# Binding a putative pre-16S rRNA nuclease

The binder covers a mixed surface on a putative pre-16S rRNA nuclease from a Planctomycetota bacterium: helices bearing charged and nonpolar side chains, together with strands and loops that present leucines. The binder is a 66-residue protein with three helices.

Target sequence: MRVLAVDLGTRRIGLASCNPEETLVLGAGVIERRPGDDPVPAVAAAARERGAETVVVGLPLNMDGSYGPKAAEAKAFSERLREALGTPVLLHDERLSSVEAEGRLRGVEGMSRAAKRAHTNQVAAQVILESFLSKRREKRQ

Starting binder: QNEKYDEALIQAQAITMAKTLRKYRGLSEKEAKELAKAYIELVKENGGDVDVDAVAKLFKKAFKSR

Co-folded model of the target and the binder:
Amino acid sequence: MRVLAVDLGTRRIGLASCNPEETLVLGAGVIERRPGDDPVPAVAAAARERGAETVVVGLPLNMDGSYGPKAAEAKAFSERLREALGTPVLLHDERLSSVEAEGRLRGVEGMSRAAKRAHTNQVAAQVILESFLSKRREKRQ
Amino acid sequence: QNEKYDEALIQAQAITMAKTLRKYRGLSEKEAKELAKAYIELVKENGGDVDVDAVAKLFKKAFKSR
Repeated sequence: MRVLAVDLGTRRIGLASCNPEETLVLGAGVIERRPGDDPVPAVAAAARERGAETVVVGLPLNMDGSYGPKAAEAKAFSERLREALGTPVLLHDERLSSVEAEGRLRGVEGMSRAAKRAHTNQVAAQVILESFLSKRREKRQ
Repeated sequence: QNEKYDEALIQAQAITMAKTLRKYRGLSEKEAKELAKAYIELVKENGGDVDVDAVAKLFKKAFKSR
């Protein structure tokens, strides 16, 4: 199944995609957000361009599992994206994805702090998609 | 014109790929590092942008050998 994962950041939206065999995950770009911009059209266009059959949106719960403002925004975004695309849009718990993404970028030599910030959302989207696919494999056993 | 590729992004992808190959595909550290290097070379040869299908095709043999 072709899946697009979305990390809905405040200033940037990170994207990642997988092949139909679900064996490989790559970053699929970053969308810059301006204040007041609706993120749905750009993400919908990216999903259509890549032939996504399902979209997975990161759900940034508080560490205690409660909904904060960012989790509420992600939920509202996913509902609107579902209406725009007509394909399934799923929420996936991402409480550790940003930490993991930053850790992966820390290993890159010569990368400035600005470059790390510019790519964190895309790597976070990859972590989200990897976690989602891993959980799917566990359910099928 | 644009950046043909972003070296920092290519490095981040390679690190992510190596971790994924070890964790979810059962490859050794050596195998994962070699495939990550092959990914970097493929991206550089193609001007910085390759799709996930092209990379998956390149790695098809490794995915069969777990």

All structures and outcomes here are computed predictions, and real binding may differ.

Initially, the binder's first helix runs past target Met111, His119, Arg104 and Glu130. Its second touches target Leu26, and its third covers the region around target Leu24. Each variant makes replacements in the best design so far, and these carry forward only if it improves.

## Ala8→Ser + Ile15→Glu + Phe63→Lys

What happens when these nonpolar residues turn polar?

Prediction: Computed binding goes down, and the variant is dropped. Binder Ala8 and Ile15, in helix 1, originally rest on target Met111 and Val108, and Phe63, in helix 3, on target Thr23. The variant has no reliable placement, perhaps because it gives up nonpolar packing.

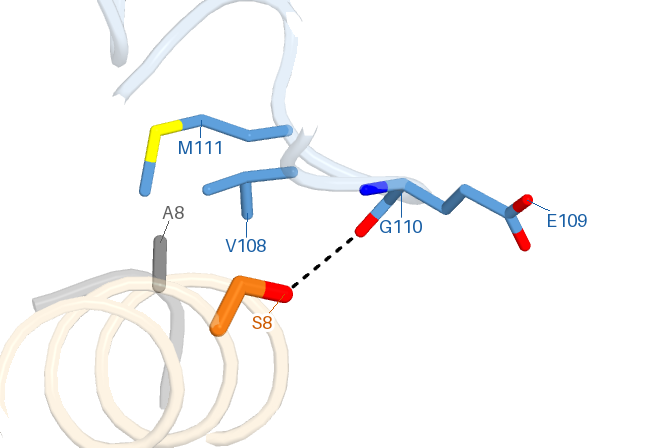
Ala8→Ser near target Val108 and Met111, with the old side chain gray, the new one orange and target residues blue. Throughout, dashed lines are the polar contacts of just the one model drawn; the text counts only contacts that most of the models share.

## Val52→Gln + Asp53→Glu

How do longer polar side chains fare in helix 3?

Prediction: The pair is expected to hurt, so the starting design stays. Binder Val52 sits among target Cys18, Asn19, Leu24 and Leu26, while Asp53 forms a salt bridge with target Arg2. The modelled arrangement becomes uncertain, possibly because glutamine's amide suits those leucines poorly.

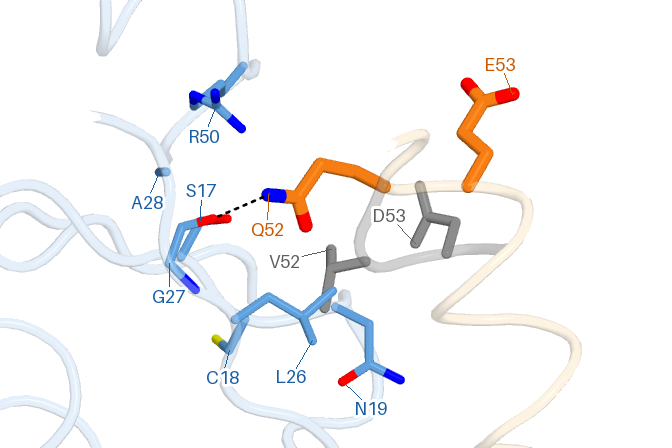
Val52→Gln + Asp53→Glu near target Cys18, Asn19 and Leu26.

## Ala8→Glu + Thr20→Ser

What do an added acid and a smaller hydroxyl residue do in helix 1?

Prediction: The modelled interface improves, and both replacements are kept. Binder Ser20 preserves threonine's hydrogen bond to target Glu130. Binder Glu8 trades packing on target Met111 for glancing contact around that loop. These contacts do not explain the gain.

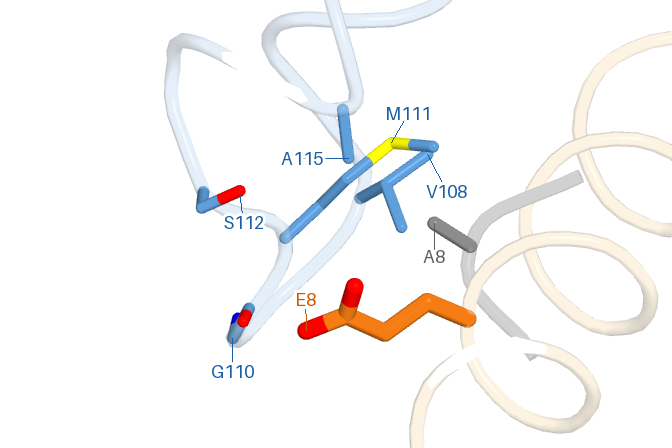
Ala8→Glu near target Gly110, Met111 and Ser112.

## Leu9→Glu + Lys19→Ala

Does a more negative helix 1 matter?

Prediction: The pair is predicted to be tolerated, with no gain, and is not kept. Binder position 9 still leans on target His119, and position 19 on target Arg104, which may explain the even result.

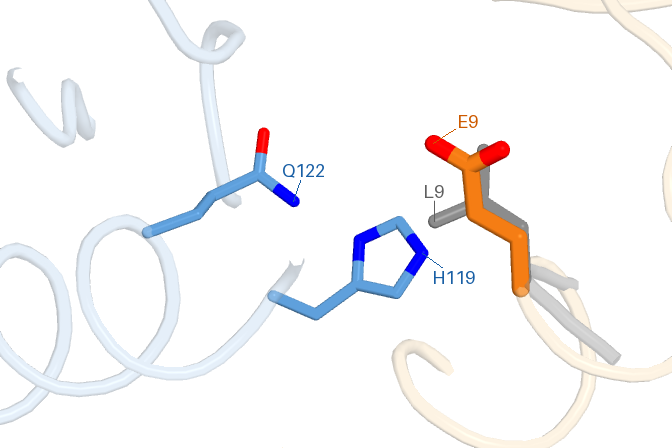
Leu9→Glu near target His119 and Gln122.

## Gln13→Leu + Arg25→Leu + Phe59→Val

How do aliphatic side chains serve here?

Prediction: Predicted binding is weaker, and the variant is discarded. Binder Gln13 hydrogen-bonds to target Gln126 and the Gly27 backbone, Arg25 bonds to the target's Thr23 backbone, and Phe59 covers target Leu24. No dependable complex emerges afterward. Leucine side chains cannot make those bonds and valine is smaller, so any replacement could contribute.

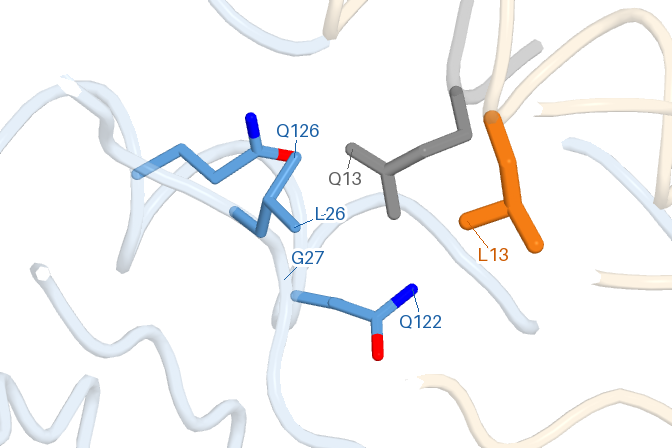
Gln13→Leu near target Leu26, Gly27 and Gln126.

## Leu9→Val + Gln11→Arg

What follows from shortening one helix 1 residue and charging another?

Prediction: Computed binding is essentially unchanged, and neither is adopted. Binder Val9 only grazes target His119, where leucine packs. Binder Arg11, like glutamine, merely brushes target Val108 and Glu109, forming no salt bridge.

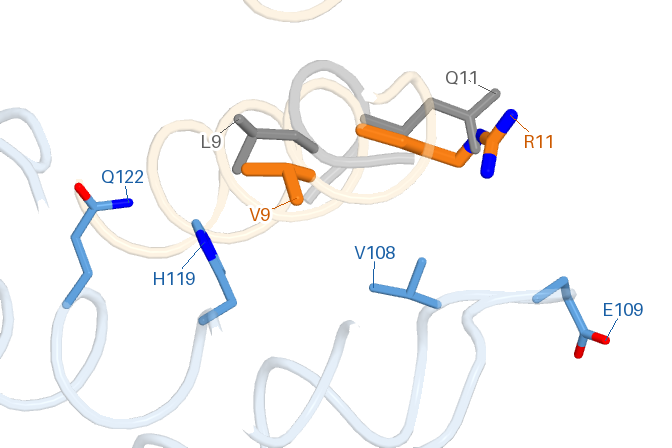
Leu9→Val + Gln11→Arg near target Val108, Glu109 and His119.

## Ala12→Leu + Tyr24→Val

What if bulk shifts toward the middle of helix 1?

Prediction: The shift is predicted to be advantageous and carries forward. Where binder Ala12 meets target Met111, Leu12 reaches target Leu105, Val108, His119 and Val123, plausibly filling a largely hydrophobic patch. Binder Val24 loses tyrosine's contacts with target Ser131 and Ser134, keeps Glu130, and adds Thr23 and a backbone hydrogen bond with Arg137. Elsewhere, binder Gln11 gains a bond to the target's Glu109 backbone, while binder Gln13 loses its bonds. Neither replacement can take sole credit.

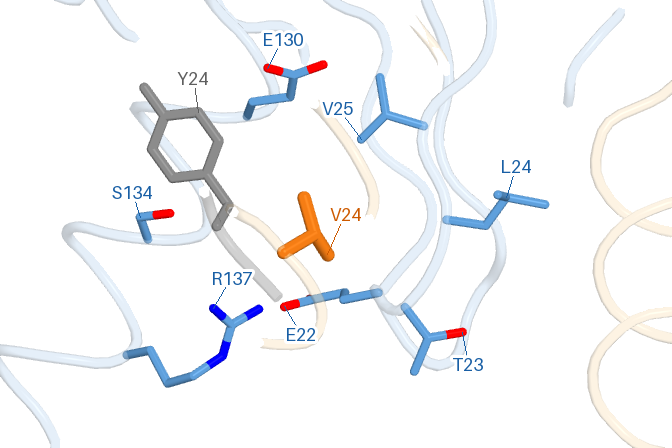
Tyr24→Val near target Thr23, Glu130 and Arg137.

## Arg25→Thr + Asp53→Glu

What comes of removing a positive charge and lengthening an acid?

Prediction: The modelled interface deteriorates, so neither stays. Binder Thr25 still touches target Thr23, and Glu53 keeps the bridge to target Arg2 while adding Asn19 and Pro20. The cost may lie elsewhere, as binder Gln11 loses its hold on target Val108 and Glu109.

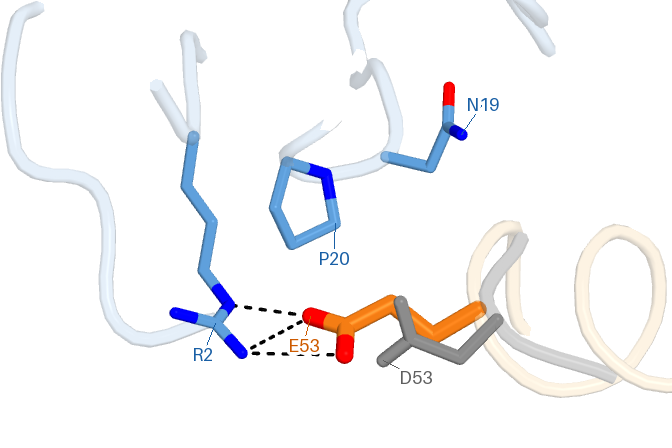
Asp53→Glu near target Arg2, Asn19 and Pro20.

## Met17→Ile + Val52→Ile

How do isoleucines fare against the target's leucines?

Prediction: They are expected to hurt and are set aside. Binder Ile17 keeps target Leu24 and adds Leu26, while Ile52 retains valine's partners. These contacts offer no explanation, though binder Gln11 again loses its hydrogen bond.

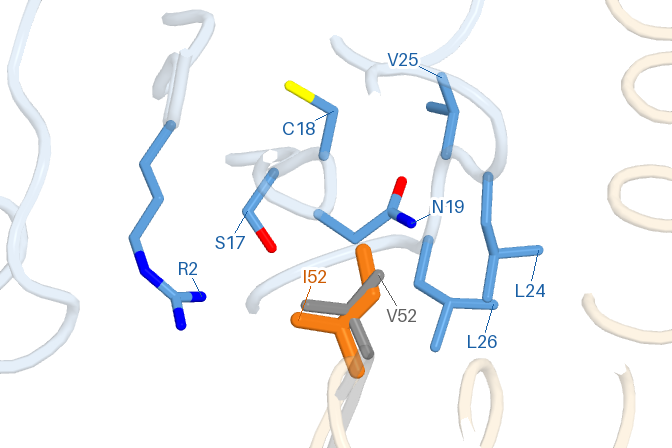
Val52→Ile near target Cys18, Leu24 and Leu26.

## Val50→Met + Ala56→Val

What does extra bulk do in and just before helix 3?

Prediction: Computed binding falls, and the variant is dropped. Binder loop position 50 still hardly reaches target Leu26, while Val56 keeps target Asn19 and adds Leu24. Binder Gln11 and Ser20 lose their hydrogen bonds, which may outweigh the added packing.

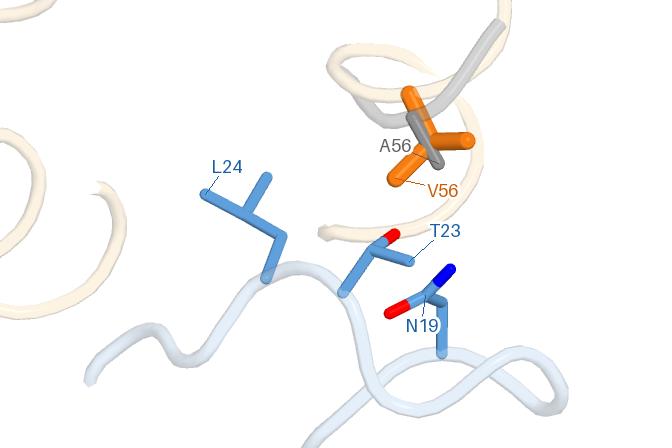
Ala56→Val near target Asn19, Thr23 and Leu24.

## Asp53→Ser

What happens when this helix 3 acid becomes neutral?

Prediction: The replacement is predicted to be damaging, so aspartate stays. Its salt bridge with target Arg2 becomes a neutral side chain's hydrogen bond. This lone replacement suggests that charge pairing matters, although binder Phe59 also leaves target Leu24 and binder Gln11 loses its bond.

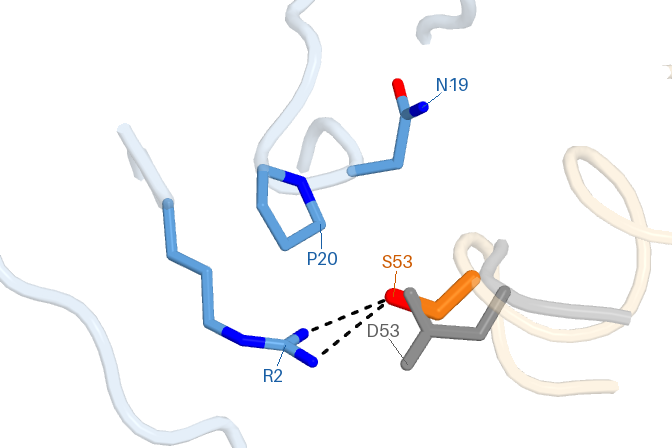
Asp53→Ser near target Arg2, Asn19 and Pro20.

## Ser20→Lys + Val52→Leu + Asp53→Glu

How does the interface respond when all three side chains lengthen?

Prediction: Predicted binding is much weaker, and the variant is rejected. Without a credible placement, the binder's former contacts with target Glu130, the Leu24 patch and Arg2 cannot be traced. Lysine could in principle pair with target Glu130, but crowding at any of these sites may interfere.

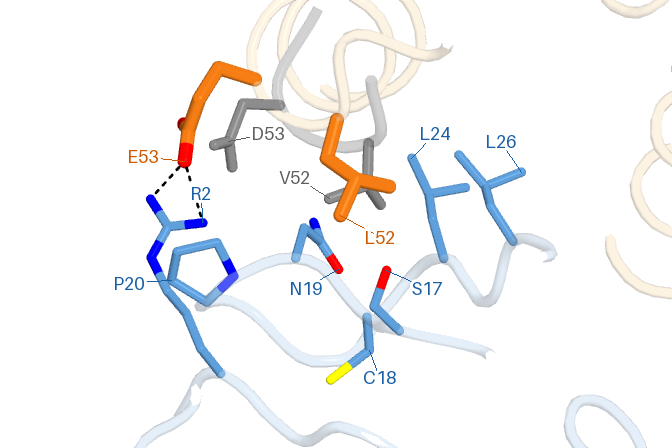
Val52→Leu + Asp53→Glu near target Arg2, Leu24 and Leu26.

## Thr16→Asn

What does an amide do midway along helix 1?

Prediction: Computed binding goes up, and asparagine is kept. Binder Thr16 by now only skims the target, whereas Asn16 hydrogen-bonds to target Arg104 and Gln126. An amide both donates and accepts hydrogen bonds, which probably suits these neighbours enough to offset binder Ile15 leaving target Val108.

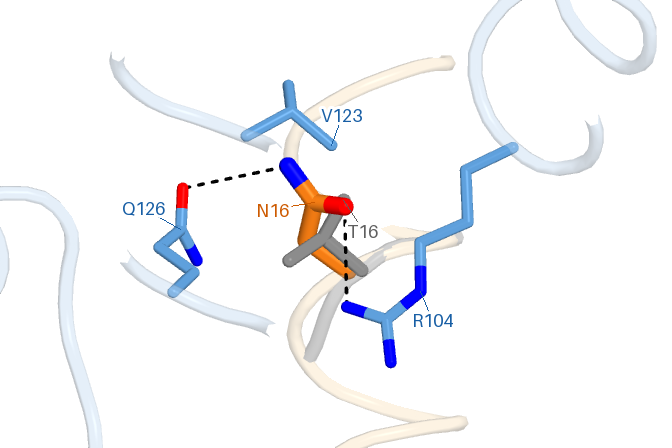
Thr16→Asn near target Arg104, Val123 and Gln126.

## Gln13→Met + Val52→Ile + Phe63→Leu

What do these nonpolar replacements in helices 1 and 3 change?

Prediction: They are expected to help, and all carry forward. Binder position 13 has no persistent contact before or after, Ile52 keeps valine's neighbours, and Leu63 gives up phenylalanine's packing on target Thr23 and Leu24. The contacts leave the gain unexplained.

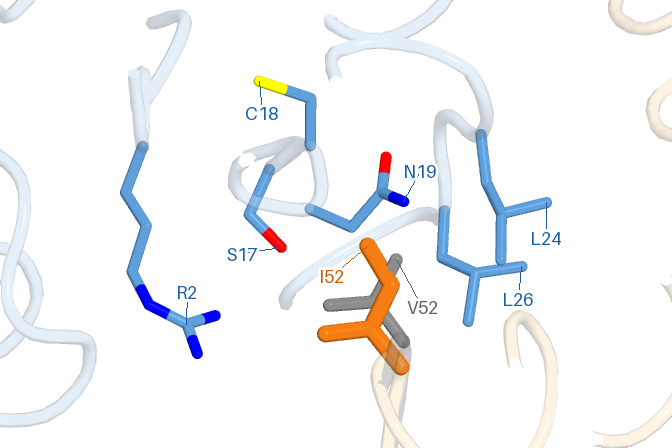
Val52→Ile near target Cys18, Asn19, Leu24 and Leu26.

## Gln11→Leu + Ile52→Thr

What if a polar site turns nonpolar, and a nonpolar site polar?

Prediction: The modelled interface deteriorates sharply, and neither is kept. The binder's placement becomes unreliable. Its Leu11 cannot reproduce glutamine's side-chain bond to the target's Glu109 backbone, and Thr52 would bring a hydroxyl to target Leu24 and Leu26. Either could be responsible.

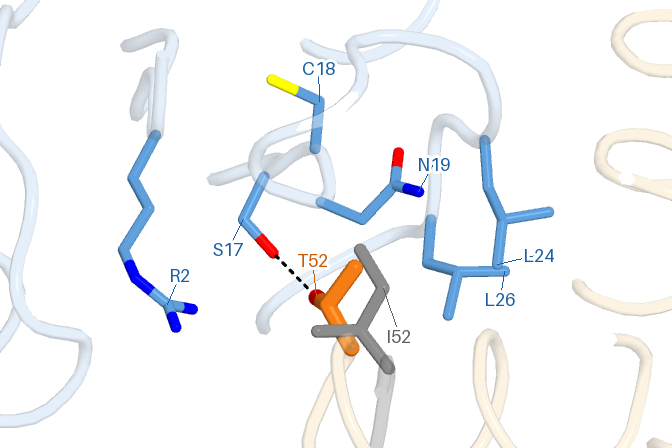
Ile52→Thr near target Cys18, Leu24 and Leu26.

## Arg25→Tyr + Asp53→Tyr + Ala56→Thr

How do hydroxyl-bearing residues fare here?

Prediction: Computed binding declines, so the variant is discarded. Binder Tyr25 maintains contact with target Thr23, and Thr56 turns a faint touch on target Asn19 into a hydrogen bond. Binder Tyr53 lies against target Pro20 but forfeits the Arg2 salt bridge, a plausible cost despite new bridges elsewhere.

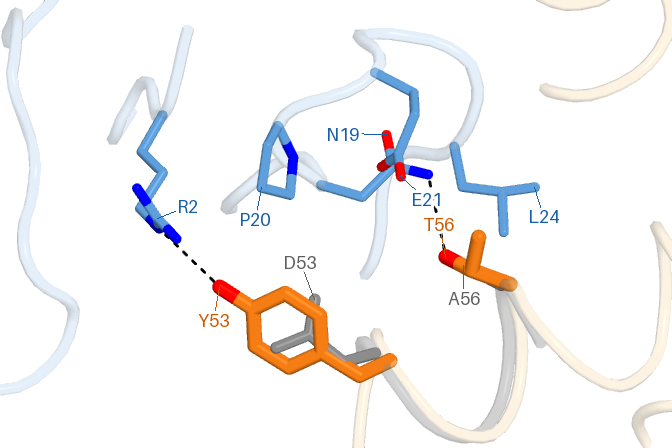
Asp53→Tyr + Ala56→Thr near target Arg2, Asn19 and Pro20.

## Leu9→Glu + Ala18→Lys

What does adding opposite charges to helix 1 do?

Prediction: Predicted binding is stronger, and both are adopted. Binder Glu9 keeps leucine's packing on target His119 and adds a hydrogen bond, while position 18 remains without stable target contact. The bond may help, but the same glutamate paired with Lys19→Ala gives neither bond nor gain, so context seems to matter.

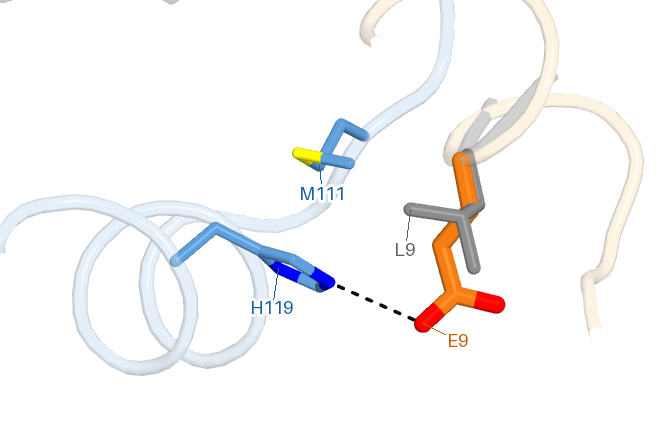
Leu9→Glu near target Met111 and His119.

## Glu8→Tyr + Gln11→His

How do rings fare early in helix 1?

Prediction: The pair is predicted to be severely damaging and is dropped. Binder position 8 shifts from target Val108 and Gly110 toward Ala115 and His119, retaining Met111, while binder His11 preserves glutamine's hydrogen bond. Farther along, binder Met17 leaves target Leu24, and binder Lys23 and Val24 leave target Glu130, suggesting that the helix sits differently.

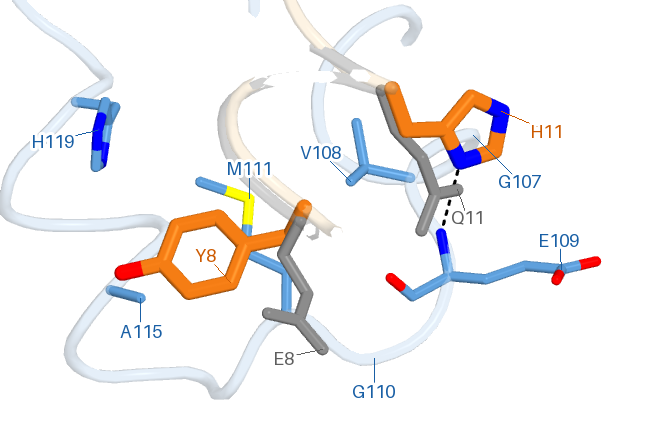
Glu8→Tyr + Gln11→His near target Val108, Glu109, Met111 and His119.

## What this target wants from a binder

The overall best design is the one completed by Leu9→Glu + Ala18→Lys, with predicted binding far stronger than at the start.

Final binder: QNEKYDEEEIQLMAINMKKSLRKVRGLSEKEAKELAKAYIELVKENGGDVDIDAVAKLFKKALKSR

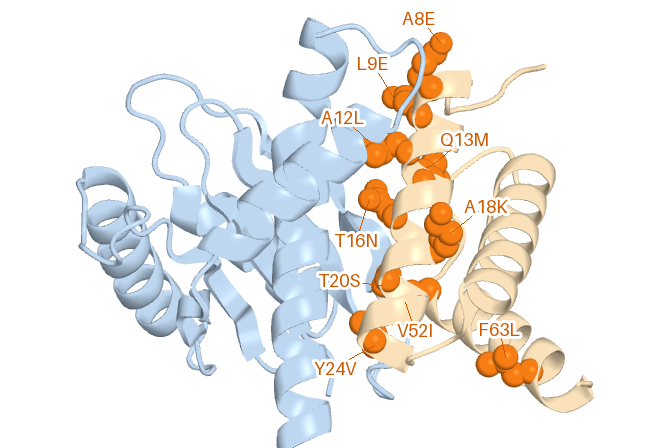
The final complex, with the target pale blue, the binder pale orange and side chains that differ from the start as orange spheres.

On binder helix 1, the predictions favor leucine at 12 against target Leu105, Val108 and Val123, surrounded by hydrogen-bonding residues: Glu9 for target His119, Gln11 for the target's Glu109 backbone, Asn16 for target Arg104 and Ser20 for target Glu130. A compact Val24 meets target Thr23. Of these, only Asn16 has its benefit isolated.

On binder helix 3, they favor valine or isoleucine at 52 against target Leu24 and Leu26, and aspartate at 53 opposite target Arg2.

The predictions disfavor every variant that replaces binder Asp53, even with glutamate. They also count against glutamine, threonine or leucine at binder position 52, lysine at 20, and rings at 8 and 11, though these appear only in combined replacements.